Interviewer: The target is a calcium-binding protein, with this sequence: MAKSPQNKEAEYEKMLEEATVDCYGEEEEFLGVLCALEDNLKFPFDAIVLVRPVKIVGVDAKKSSLRAGIVMKARIDGCAKEQSAAVFMVDVADKGSENEKWLEWAKWWGRR

The starting antibody Fv is: VH: QVQLQQSGAELVRPGTSVKISCKASGYTSDEYVSGWVKQRPGHGLEWIGDIISVSGTTNYNEKFKGKATLTADTSSSTAYMQLSSLTSEDSAVYFCATLIDLELYWGQGTTLTVSS VL: DIQMTQSSSSFSVSLGDRTTITCKASEDIGNRLAWFQQKPGNAPRLLISGASNLYTGVPSRFSGSGSGKDYTLSITSLQTEDVATYYCQQYYKLPLTFGGGTKLEIK

Predicted structure:
Amino acid sequence: MAKSPQNKEAEYEKMLEEATVDCYGEEEEFLGVLCALEDNLKFPFDAIVLVRPVKIVGVDAKKSSLRAGIVMKARIDGCAKEQSAAVFMVDVADKGSENEKWLEWAKWWGRR
Amino acid sequence: QVQLQQSGAELVRPGTSVKISCKASGYTSDEYVSGWVKQRPGHGLEWIGDIISVSGTTNYNEKFKGKATLTADTSSSTAYMQLSSLTSEDSAVYFCATLIDLELYWGQGTTLTVSS
Amino acid sequence: DIQMTQSSSSFSVSLGDRTTITCKASEDIGNRLAWFQQKPGNAPRLLISGASNLYTGVPSRFSGSGSGKDYTLSITSLQTEDVATYYCQQYYKLPLTFGGGTKLEIK
């Protein structure tokens, strides 16, 4: 049997509860989510942004905010410079990985 | 402000070659990915291929291998597409679409007319 | 190659209405789908990537949805500037391929 949407939603809500323990208000919740991503994502990892292979090398904490959302640091394959990509633009290449789970969780949180 | 300027319209004879340029301005990186798209009336949009500026790495749609050759000149921030052995089927509007700082920009299009 | 089918080549809608444009892929593309808007004489404009992610500067009346092979672009509160041709494009595998386009007209 395929996983039901309610099971995924419940898992994501539990991940959020754990990431935001003792958070007060929207800004602390945001920082909790950001820290959970930094702690659980394994950098670098391969992804696709706007049809191009990139390596995701970190969370861009400086550019991430309640207004801007979660922003990732990316490097286009064959290029040396780091660039910024909104988390919604990042499609993890290794399907089924823990990195994909955490990134899809981040996208789910940003859509709420 | 980033802008892409393509070279002007071309009217050429069958069997010749043409080189279309796409120059970027208003940005500070020499690292970009330039893609090329063909549009003919009634045929929609066709992806030709793309090139990574600094490495020269290309991907081609198999339909355009042998027809299109993509190059890039990072010092002038210009991508090029050469079309060879031109036929009337190559008459189209050609667009460059360039990814700079993970944002997508488009040139204005270059009309190519191949007529005998 | 992955074929992208937009079953309607054109249709007419009234100002202020909600409308949807559909796109079907020949195989599962894992939400690696973009929507473009093109007006006559202009280059295409990216509206949506990843099936549902609104691109920078695109009005919130545009939205995308779908999964697997079946995707939609929705426009709520249609405005005169939304008159254009809309293309879907998959980027799941090379070669990148576009749908045939759907032209949106005002009644």
């Amino acid at each position: 049997m395929a996983k039901s949407p309610q099971n995924k939603e419940a898992e994501y809500e539990k991940m959020l509860e754990e990431a935001t323990v003792d958070c007060y208000g929207e800004e602390e919740e945001f920082l909790g989510v950001l820290c959970a991503l930094e702690d659980n994502l394994k950098f670098p990892f391969d992804a696709i942004v706007l049809v191009r292979p990139v390596k995701i090398v970190g969370v861009d904490a400086k550019k991430s905010s309640l207004r801007a959302g979660i922003v990732m640091k990316a490097r286009i394959d064959g290029c040396a410079k780091e660039q910024s990509a909104a988390v919604f633009m990042v499609d993890v290449a290794d399907k089924g990985s823990e990195n994909e789970k955490w990134l899809e969780w981040a996208k789910w949180w940003g859509r709420r | 402000q980033v802008q892409l300027q393509q070279s002007g319209a071309e009217l050429v004879r069958p069997g010749t070659s043409v080189k279309i340029s796409c120059k970027a301005s208003g940005y500070t990186s020499d690292e970009y990915v330039s893609g090329w798209v063909k549009q003919r009336p009634g045929h929609g949009l066709e992806w030709i291929g793309d090139i990574i500026s600094v490495s020269g790495t290309t991907n081609y749609n198999e339909k355009f291998k042998g027809k299109a050759t993509l190059t890039a000149d990072t010092s002038s921030s210009t991508a090029y597409m050469q079309l060879s052995s031109l036929t009337s089927e190559d008459s189209a509007v050609y667009f460059c679409a360039t990814l700079i700082d993970l944002e997508l920009y488009w040139g204005q299009g270059t009309t190519l007319t191949v007529s005998s | 190659d992955i074929q992208m089918t937009q079953s309607s080549s054109s249709f007419s809608v009234s100002l202020g209405d909600r409308t949807t444009i559909t796109c079907k892929a020949s195989e599962d593309i894992g939400n690696r789908l973009a929507w473009f808007q093109q007006k006559p004489g202009n280059a295409p404009r990216l509206l949506i990537s990843g099936a549902s992610n609104l691109y920078t500067g695109v009005p919130s009346r545009f939205s995308g949805s779908g999964s697997g092979k079946d995707y939609t672009l929705s426009i709520t509160s249609l405005q005169t500037e939304d008159v254009a041709t809309y293309y879907c494009q998959q980027y799941y595998k090379l070669p990148l391929t576009f749908g045939g386009g759907t032209k949106l007209e005002i009644k």

Designer: Every structure and verdict here reflects how a prediction model sees the interface, and none is a laboratory measurement.

Interviewer: Numbering sequentially along the heavy chain (HC) and light chain (LC), what happens with HC D50Y plus HC L102S?

Designer: The mutant is inferior by the score, so the start remains the running best. In the starting design, HC Asp50 in CDR-H2 forms a salt bridge with target Arg52. HC Leu102 in CDR-H3 rests against target Val49, Ile76, Gln83 and Ala85, with a backbone hydrogen bond to Gln83. The mutant cannot be placed reliably, and either the lost charge or the lost hydrophobic bulk could be responsible.

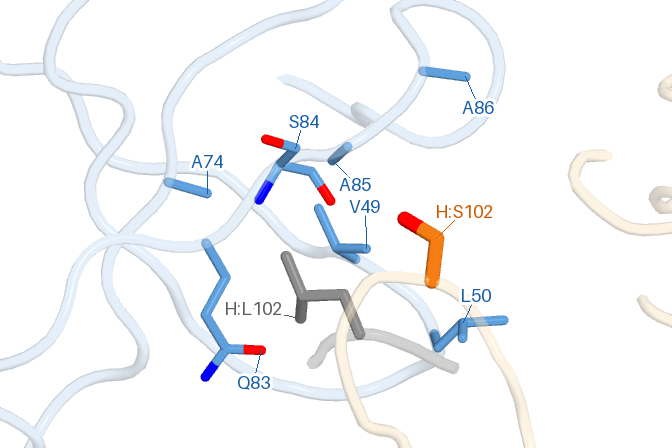
HC L102S overlaid on the earlier pose near target Val49, Gln83 and Ala85, with the old side chain gray, the new one orange and target residues blue. These views use one predicted model apiece and draw its polar contacts as dashes; a bond that most other predictions lack is treated as absent in the text.

Interviewer: What about HC E31V?

Designer: The modelled interface deteriorates. HC Glu31 in CDR-H1 lies along target Cys79 and Lys81 and hydrogen-bonds to the backbone of Ala80 and Lys81. With valine, no dependable pose emerges. That target loop probably needs a long polar partner, and valine is short and nonpolar.

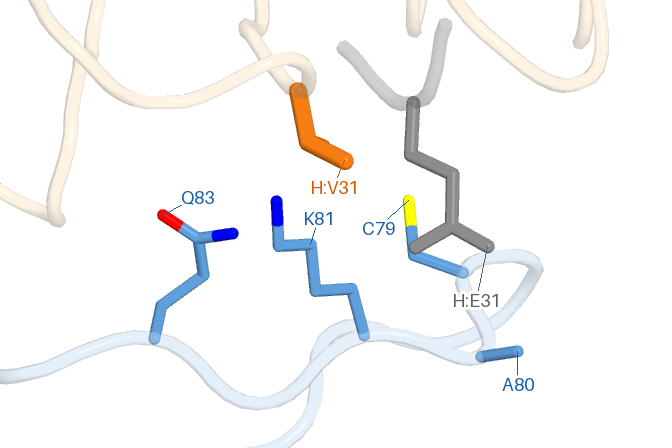
HC E31V beside target Cys79, Ala80 and Lys81.

Interviewer: And HC S29I, in the same CDR?

Designer: By the score it is essentially level, and serine stays. HC Ser29 only grazes target Lys81, and isoleucine makes no consistent contact, so the added hydrophobic surface apparently finds nothing to bury.

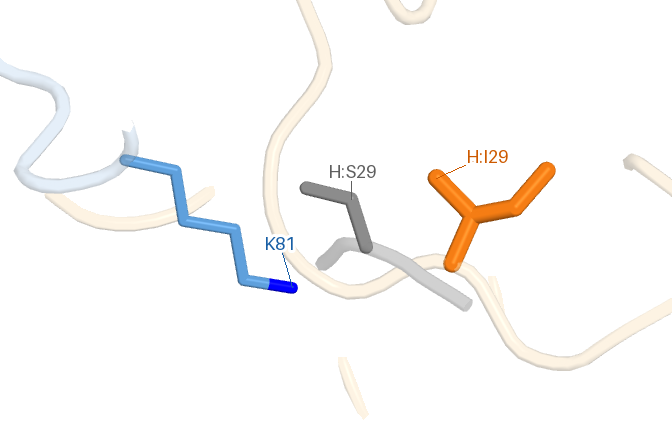
HC S29I near target Lys81.

Interviewer: How does LC R32Y fare?

Designer: It is inferior to the running best. LC Arg32 in CDR-L1 contacts target Ile48 and forms a salt bridge with Asp91, though it also sits near the like charge of target Lys95. Tyrosine would remove that repulsion, but the pose becomes uncertain. A rigid ring may fit poorly where a flexible chain used to lie.

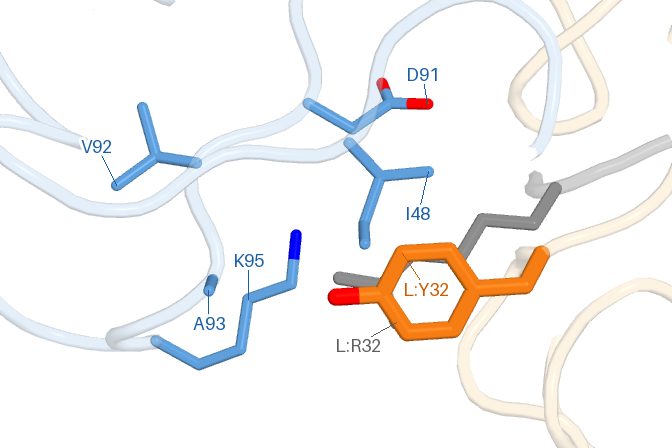
LC R32Y with target Ile48, Asp91 and Lys95.

Interviewer: What does LC R32M do?

Designer: The modelled interface improves, making this the running best. LC Met32 gives up the salt bridge but lies against target Ile48, Asp91 and Lys95. LC Gly30 gains a backbone hydrogen bond to Lys95, while HC Asp101 loses its own to target Gln83. Methionine is long and flexible like arginine but uncharged, which plausibly lets the lysine settle against CDR-L1.

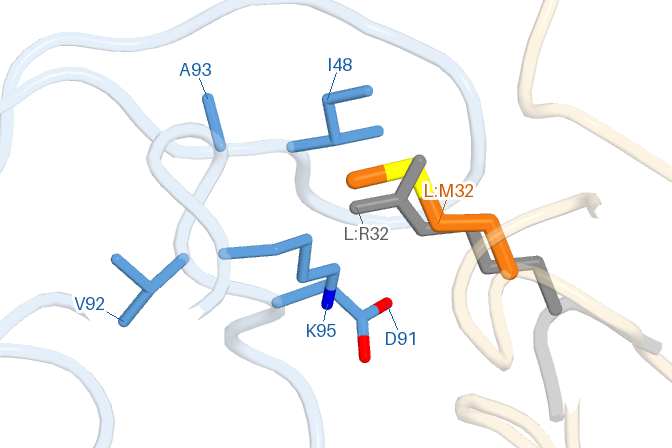
LC R32M among target Ile48, Asp91 and Lys95.

Interviewer: And HC I52V together with HC N59G?

Designer: That mutant is superior by the score, and both CDR-H2 substitutions are carried forward. HC Ile52 skims target Arg52, Asp77 and Cys79, whereas valine skims only Asp77 and Cys79. Glycine drops the faint contact of HC Asn59 with target Arg52, and the backbone bond from HC Asp101 to target Gln83 returns. Smaller side chains may ease crowding around the arginine, but neither substitution can be credited alone.

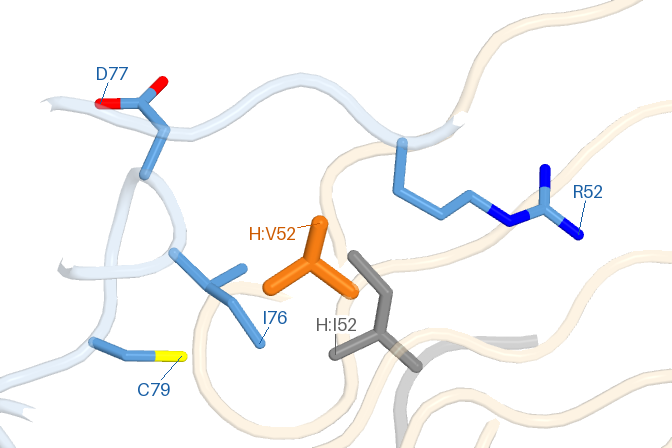
HC I52V near target Arg52, Asp77 and Cys79.

Interviewer: What comes of HC V52Y with LC A34Y?

Designer: The modelled interface deteriorates sharply. HC Val52 sits at the edge of target Asp77 and Cys79, and LC Ala34 in CDR-L1 just reaches target Val51. With both tyrosines, the complex has no trustworthy arrangement. A light contact need not mean spare room, and either ring may be too large.

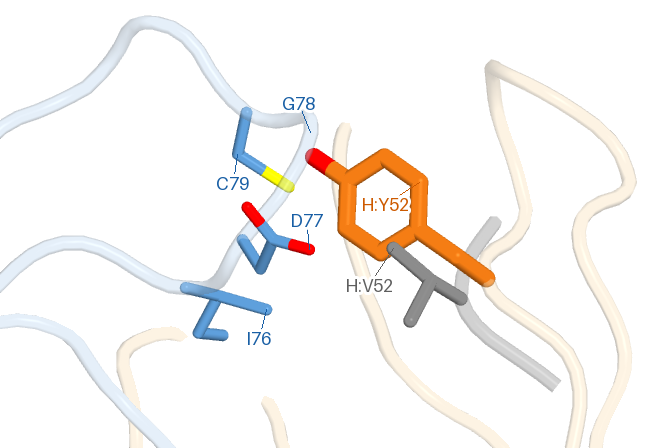
HC V52Y overlaid on the earlier pose beside target Asp77, Gly78 and Cys79.

Interviewer: How about HC D50Q by itself?

Designer: By the score it is far inferior. Glutamine is longer and neutral, so it cannot reproduce the salt bridge from HC Asp50 to target Arg52, and no reliable pose is found. Taken with the earlier tyrosine mutant, this suggests that a short, acidic side chain suits the spot, though size and charge are not separated.

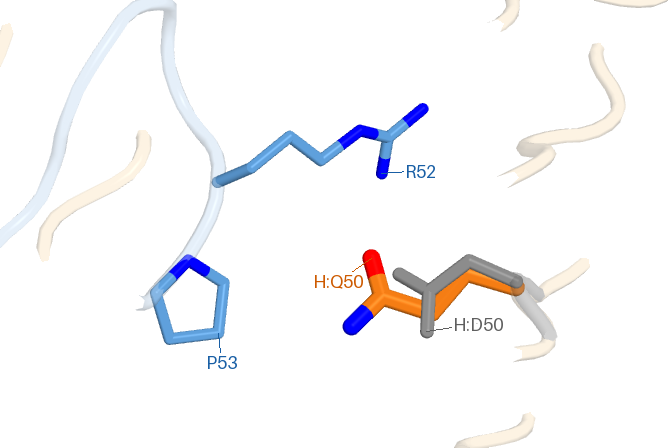
HC D50Q overlaid on the earlier pose near target Arg52 and Pro53.

Interviewer: What happens with HC E31D?

Designer: There is a large deterioration in the modelled interface. HC Asp31 still touches target Cys79, but loses the contact with Lys81 and the hydrogen bonds to the Ala80 and Lys81 backbone. HC Val54 also comes away from target Cys79. The charge is unchanged and the side chain is one carbon shorter, so reach seems to matter, as valine also suggested.

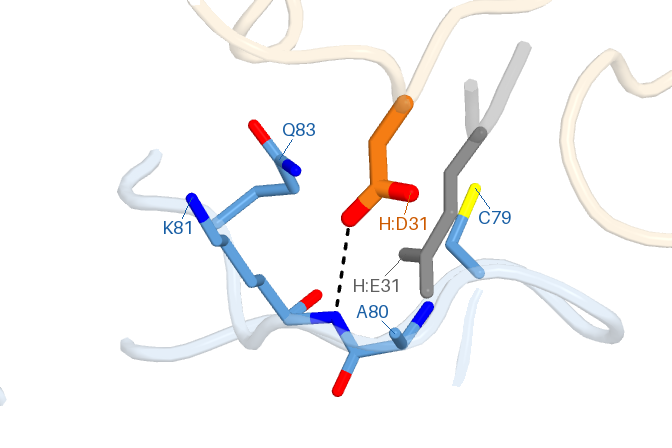
HC E31D beside target Cys79, Ala80 and Lys81.

Interviewer: And HC L102F combined with LC M32R?

Designer: This mutant is much inferior to the running best. HC Leu102 here contacts target Gln83 and Ala85, while phenylalanine spreads over Val49, Val54, Ala74, Ile76 and Gln83 without the backbone bond to Gln83. LC Arg32 regains its salt bridge to target Asp91, but also the like-charge encounter with Lys95. The hydrogen bonds from LC Gly30 to target Lys95 and from LC Tyr91 to target Asp91 disappear. Arginine is the likelier culprit, since replacing it with methionine helped on its own.

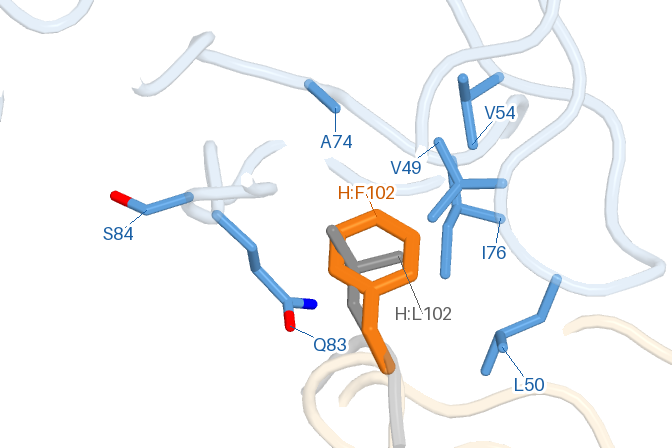
HC L102F with target Val49, Val54, Ala74, Ile76 and Gln83.

Interviewer: What if HC L102F is paired with LC Y55L?

Designer: The modelled interface improves, and both join the running best. HC Phe102 covers target Val49, Val54, Ala74, Ile76, Gln83, Ser84 and Ala85, a largely hydrophobic patch of strands that should suit a broad ring. In CDR-L2, LC Tyr55 rested on target Leu50 and Met89, whereas leucine only brushes Leu50. The wider coverage by phenylalanine is a tempting explanation, but neither substitution appears alone.

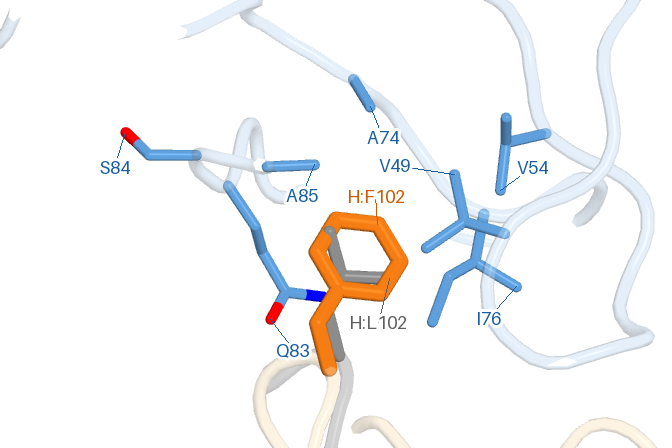
HC L102F against target Val49, Val54, Ala74, Ile76 and Gln83 to Ala85.

Interviewer: How does HC G59Q turn out?

Designer: It is markedly inferior by the score. HC Gly59 has no lasting target contact. Glutamine adds only glancing ones with target Arg52 and Pro53, while HC Val52 loses its packing against target Gly78. A side chain here may nudge CDR-H2 out of place.

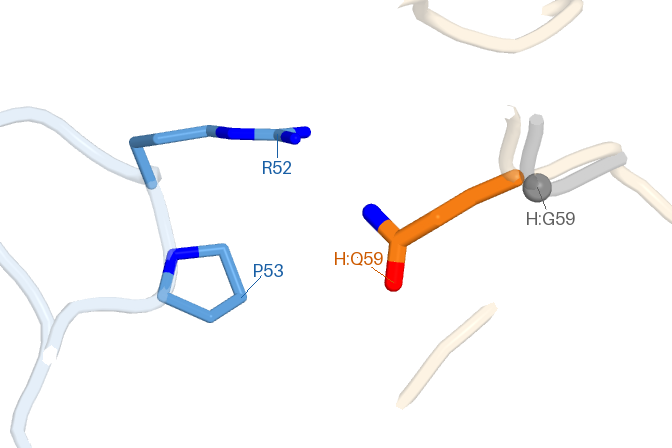
HC G59Q near target Arg52 and Pro53.

Interviewer: What about HC S34A with LC M32V?

Designer: The modelled interface deteriorates badly. Neither serine nor alanine at HC 34, in CDR-H1, engages the target. LC Val32 scarcely reaches target Ile48, Asp91 and Lys95, all of which methionine lay against. LC Tyr91 picks up target Leu50, but HC Asp101 loses a salt bridge to target Lys81. Valine is probably too short, although an indirect effect of the alanine cannot be excluded.

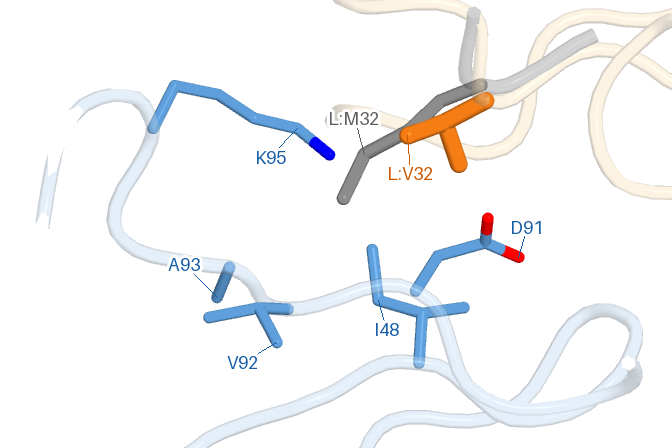
LC M32V with target Ile48, Asp91 and Lys95.

Interviewer: And HC G59Q alongside LC L96G?

Designer: The pair is inferior by the score, so neither is kept. HC Gln59 now presses against target Arg52, but HC Leu99 loses its contact with that arginine, and HC Val52 again leaves target Gly78. LC 96, in CDR-L3, has no stable contact here as leucine or glycine. As with glutamine alone, a new contact seems to come at the expense of existing ones.

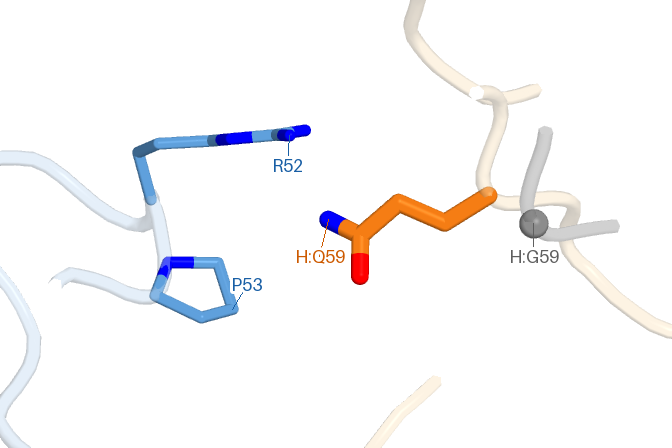
HC G59Q beside target Arg52 and Pro53.

Interviewer: What does HC Y27H do?

Designer: The mutant is superior by the score and becomes the running best. Neither tyrosine nor histidine at this CDR-H1 position holds a target contact. Elsewhere, HC Phe102 takes over the backbone hydrogen bond to target Gln83 from HC Asp101, LC Leu96 meets target Val51, and HC Asp50 loses its salt bridge to target Arg52. The contacts do not clearly explain the gain, which may come from a shift in loop shape.

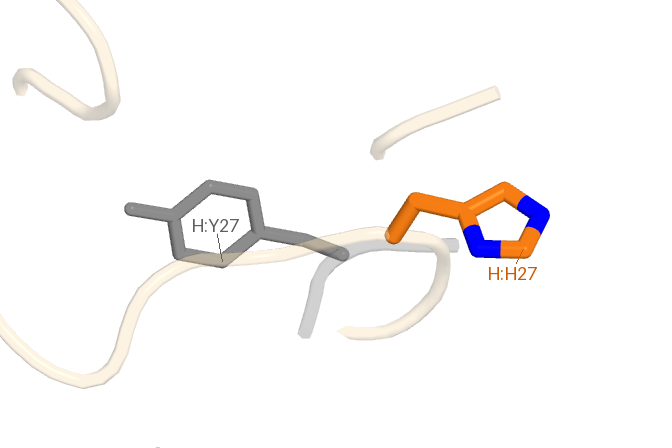
HC Y27H, with no target residue close enough to be drawn.

Interviewer: And LC Y91W?

Designer: The modelled interface deteriorates severely. LC Tyr91 in CDR-L3 nestles against target Ile48, Val51 and Asp91, and hydrogen-bonds to the aspartate. Tryptophan leaves the pose unresolved, perhaps because it is bulkier and lacks the hydroxyl.

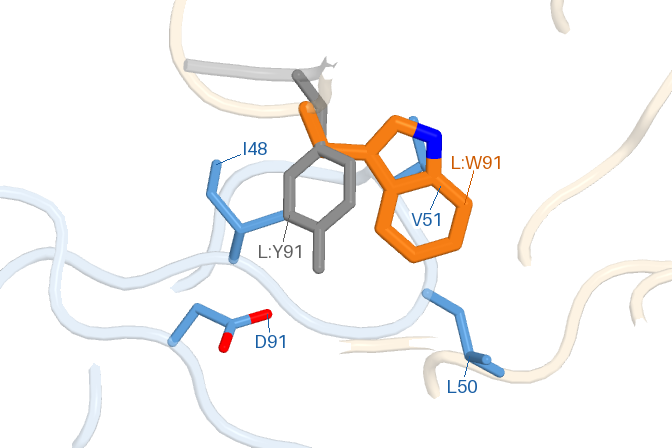
LC Y91W overlaid on the earlier pose near target Ile48, Leu50, Val51 and Asp91.

Interviewer: Which design is best overall?

Designer: It carries HC Y27H, I52V, N59G and L102F with LC R32M and Y55L. It is far superior to the start by the score, and its interface is predicted with confidence. Its sequence is: VH: QVQLQQSGAELVRPGTSVKISCKASGHTSDEYVSGWVKQRPGHGLEWIGDIVSVSGTTGYNEKFKGKATLTADTSSSTAYMQLSSLTSEDSAVYFCATLIDFELYWGQGTTLTVSS VL: DIQMTQSSSSFSVSLGDRTTITCKASEDIGNMLAWFQQKPGNAPRLLISGASNLLTGVPSRFSGSGSGKDYTLSITSLQTEDVATYYCQQYYKLPLTFGGGTKLEIK

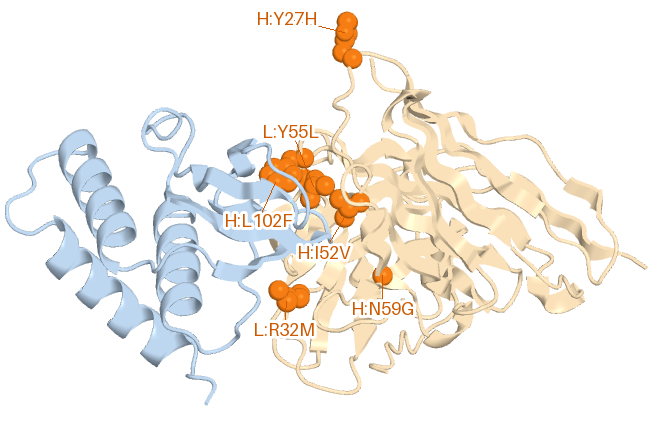
The whole final complex, with the target pale blue, the binder pale orange and side chains that differ from the start as orange spheres.

Interviewer: What does this target want from a binder?

Designer: The predictions favor hydrophobic cover with well-placed polar contacts around it. HC Phe102 spans the target strands around Val49, Ile76 and Ala85, and HC Val33 and Leu99 flank target Arg52. At the target loop from Cys79 to Lys81, they favor the full reach of HC Glu31, with HC Asp101 pairing with the lysine. Near target Ile48, Asp91 and Lys95, they favor a long, flexible, neutral residue at LC 32 and a hydrogen-bonding tyrosine at LC 91.

They also favor small residues at HC 52 and 59, and aspartate at HC 50, even though its salt bridge is absent from the final model. They disfavor a positive charge beside target Lys95, shorter side chains at HC 31 or LC 32, glutamine at HC 50 or 59, tyrosine at LC 32 and tryptophan at LC 91.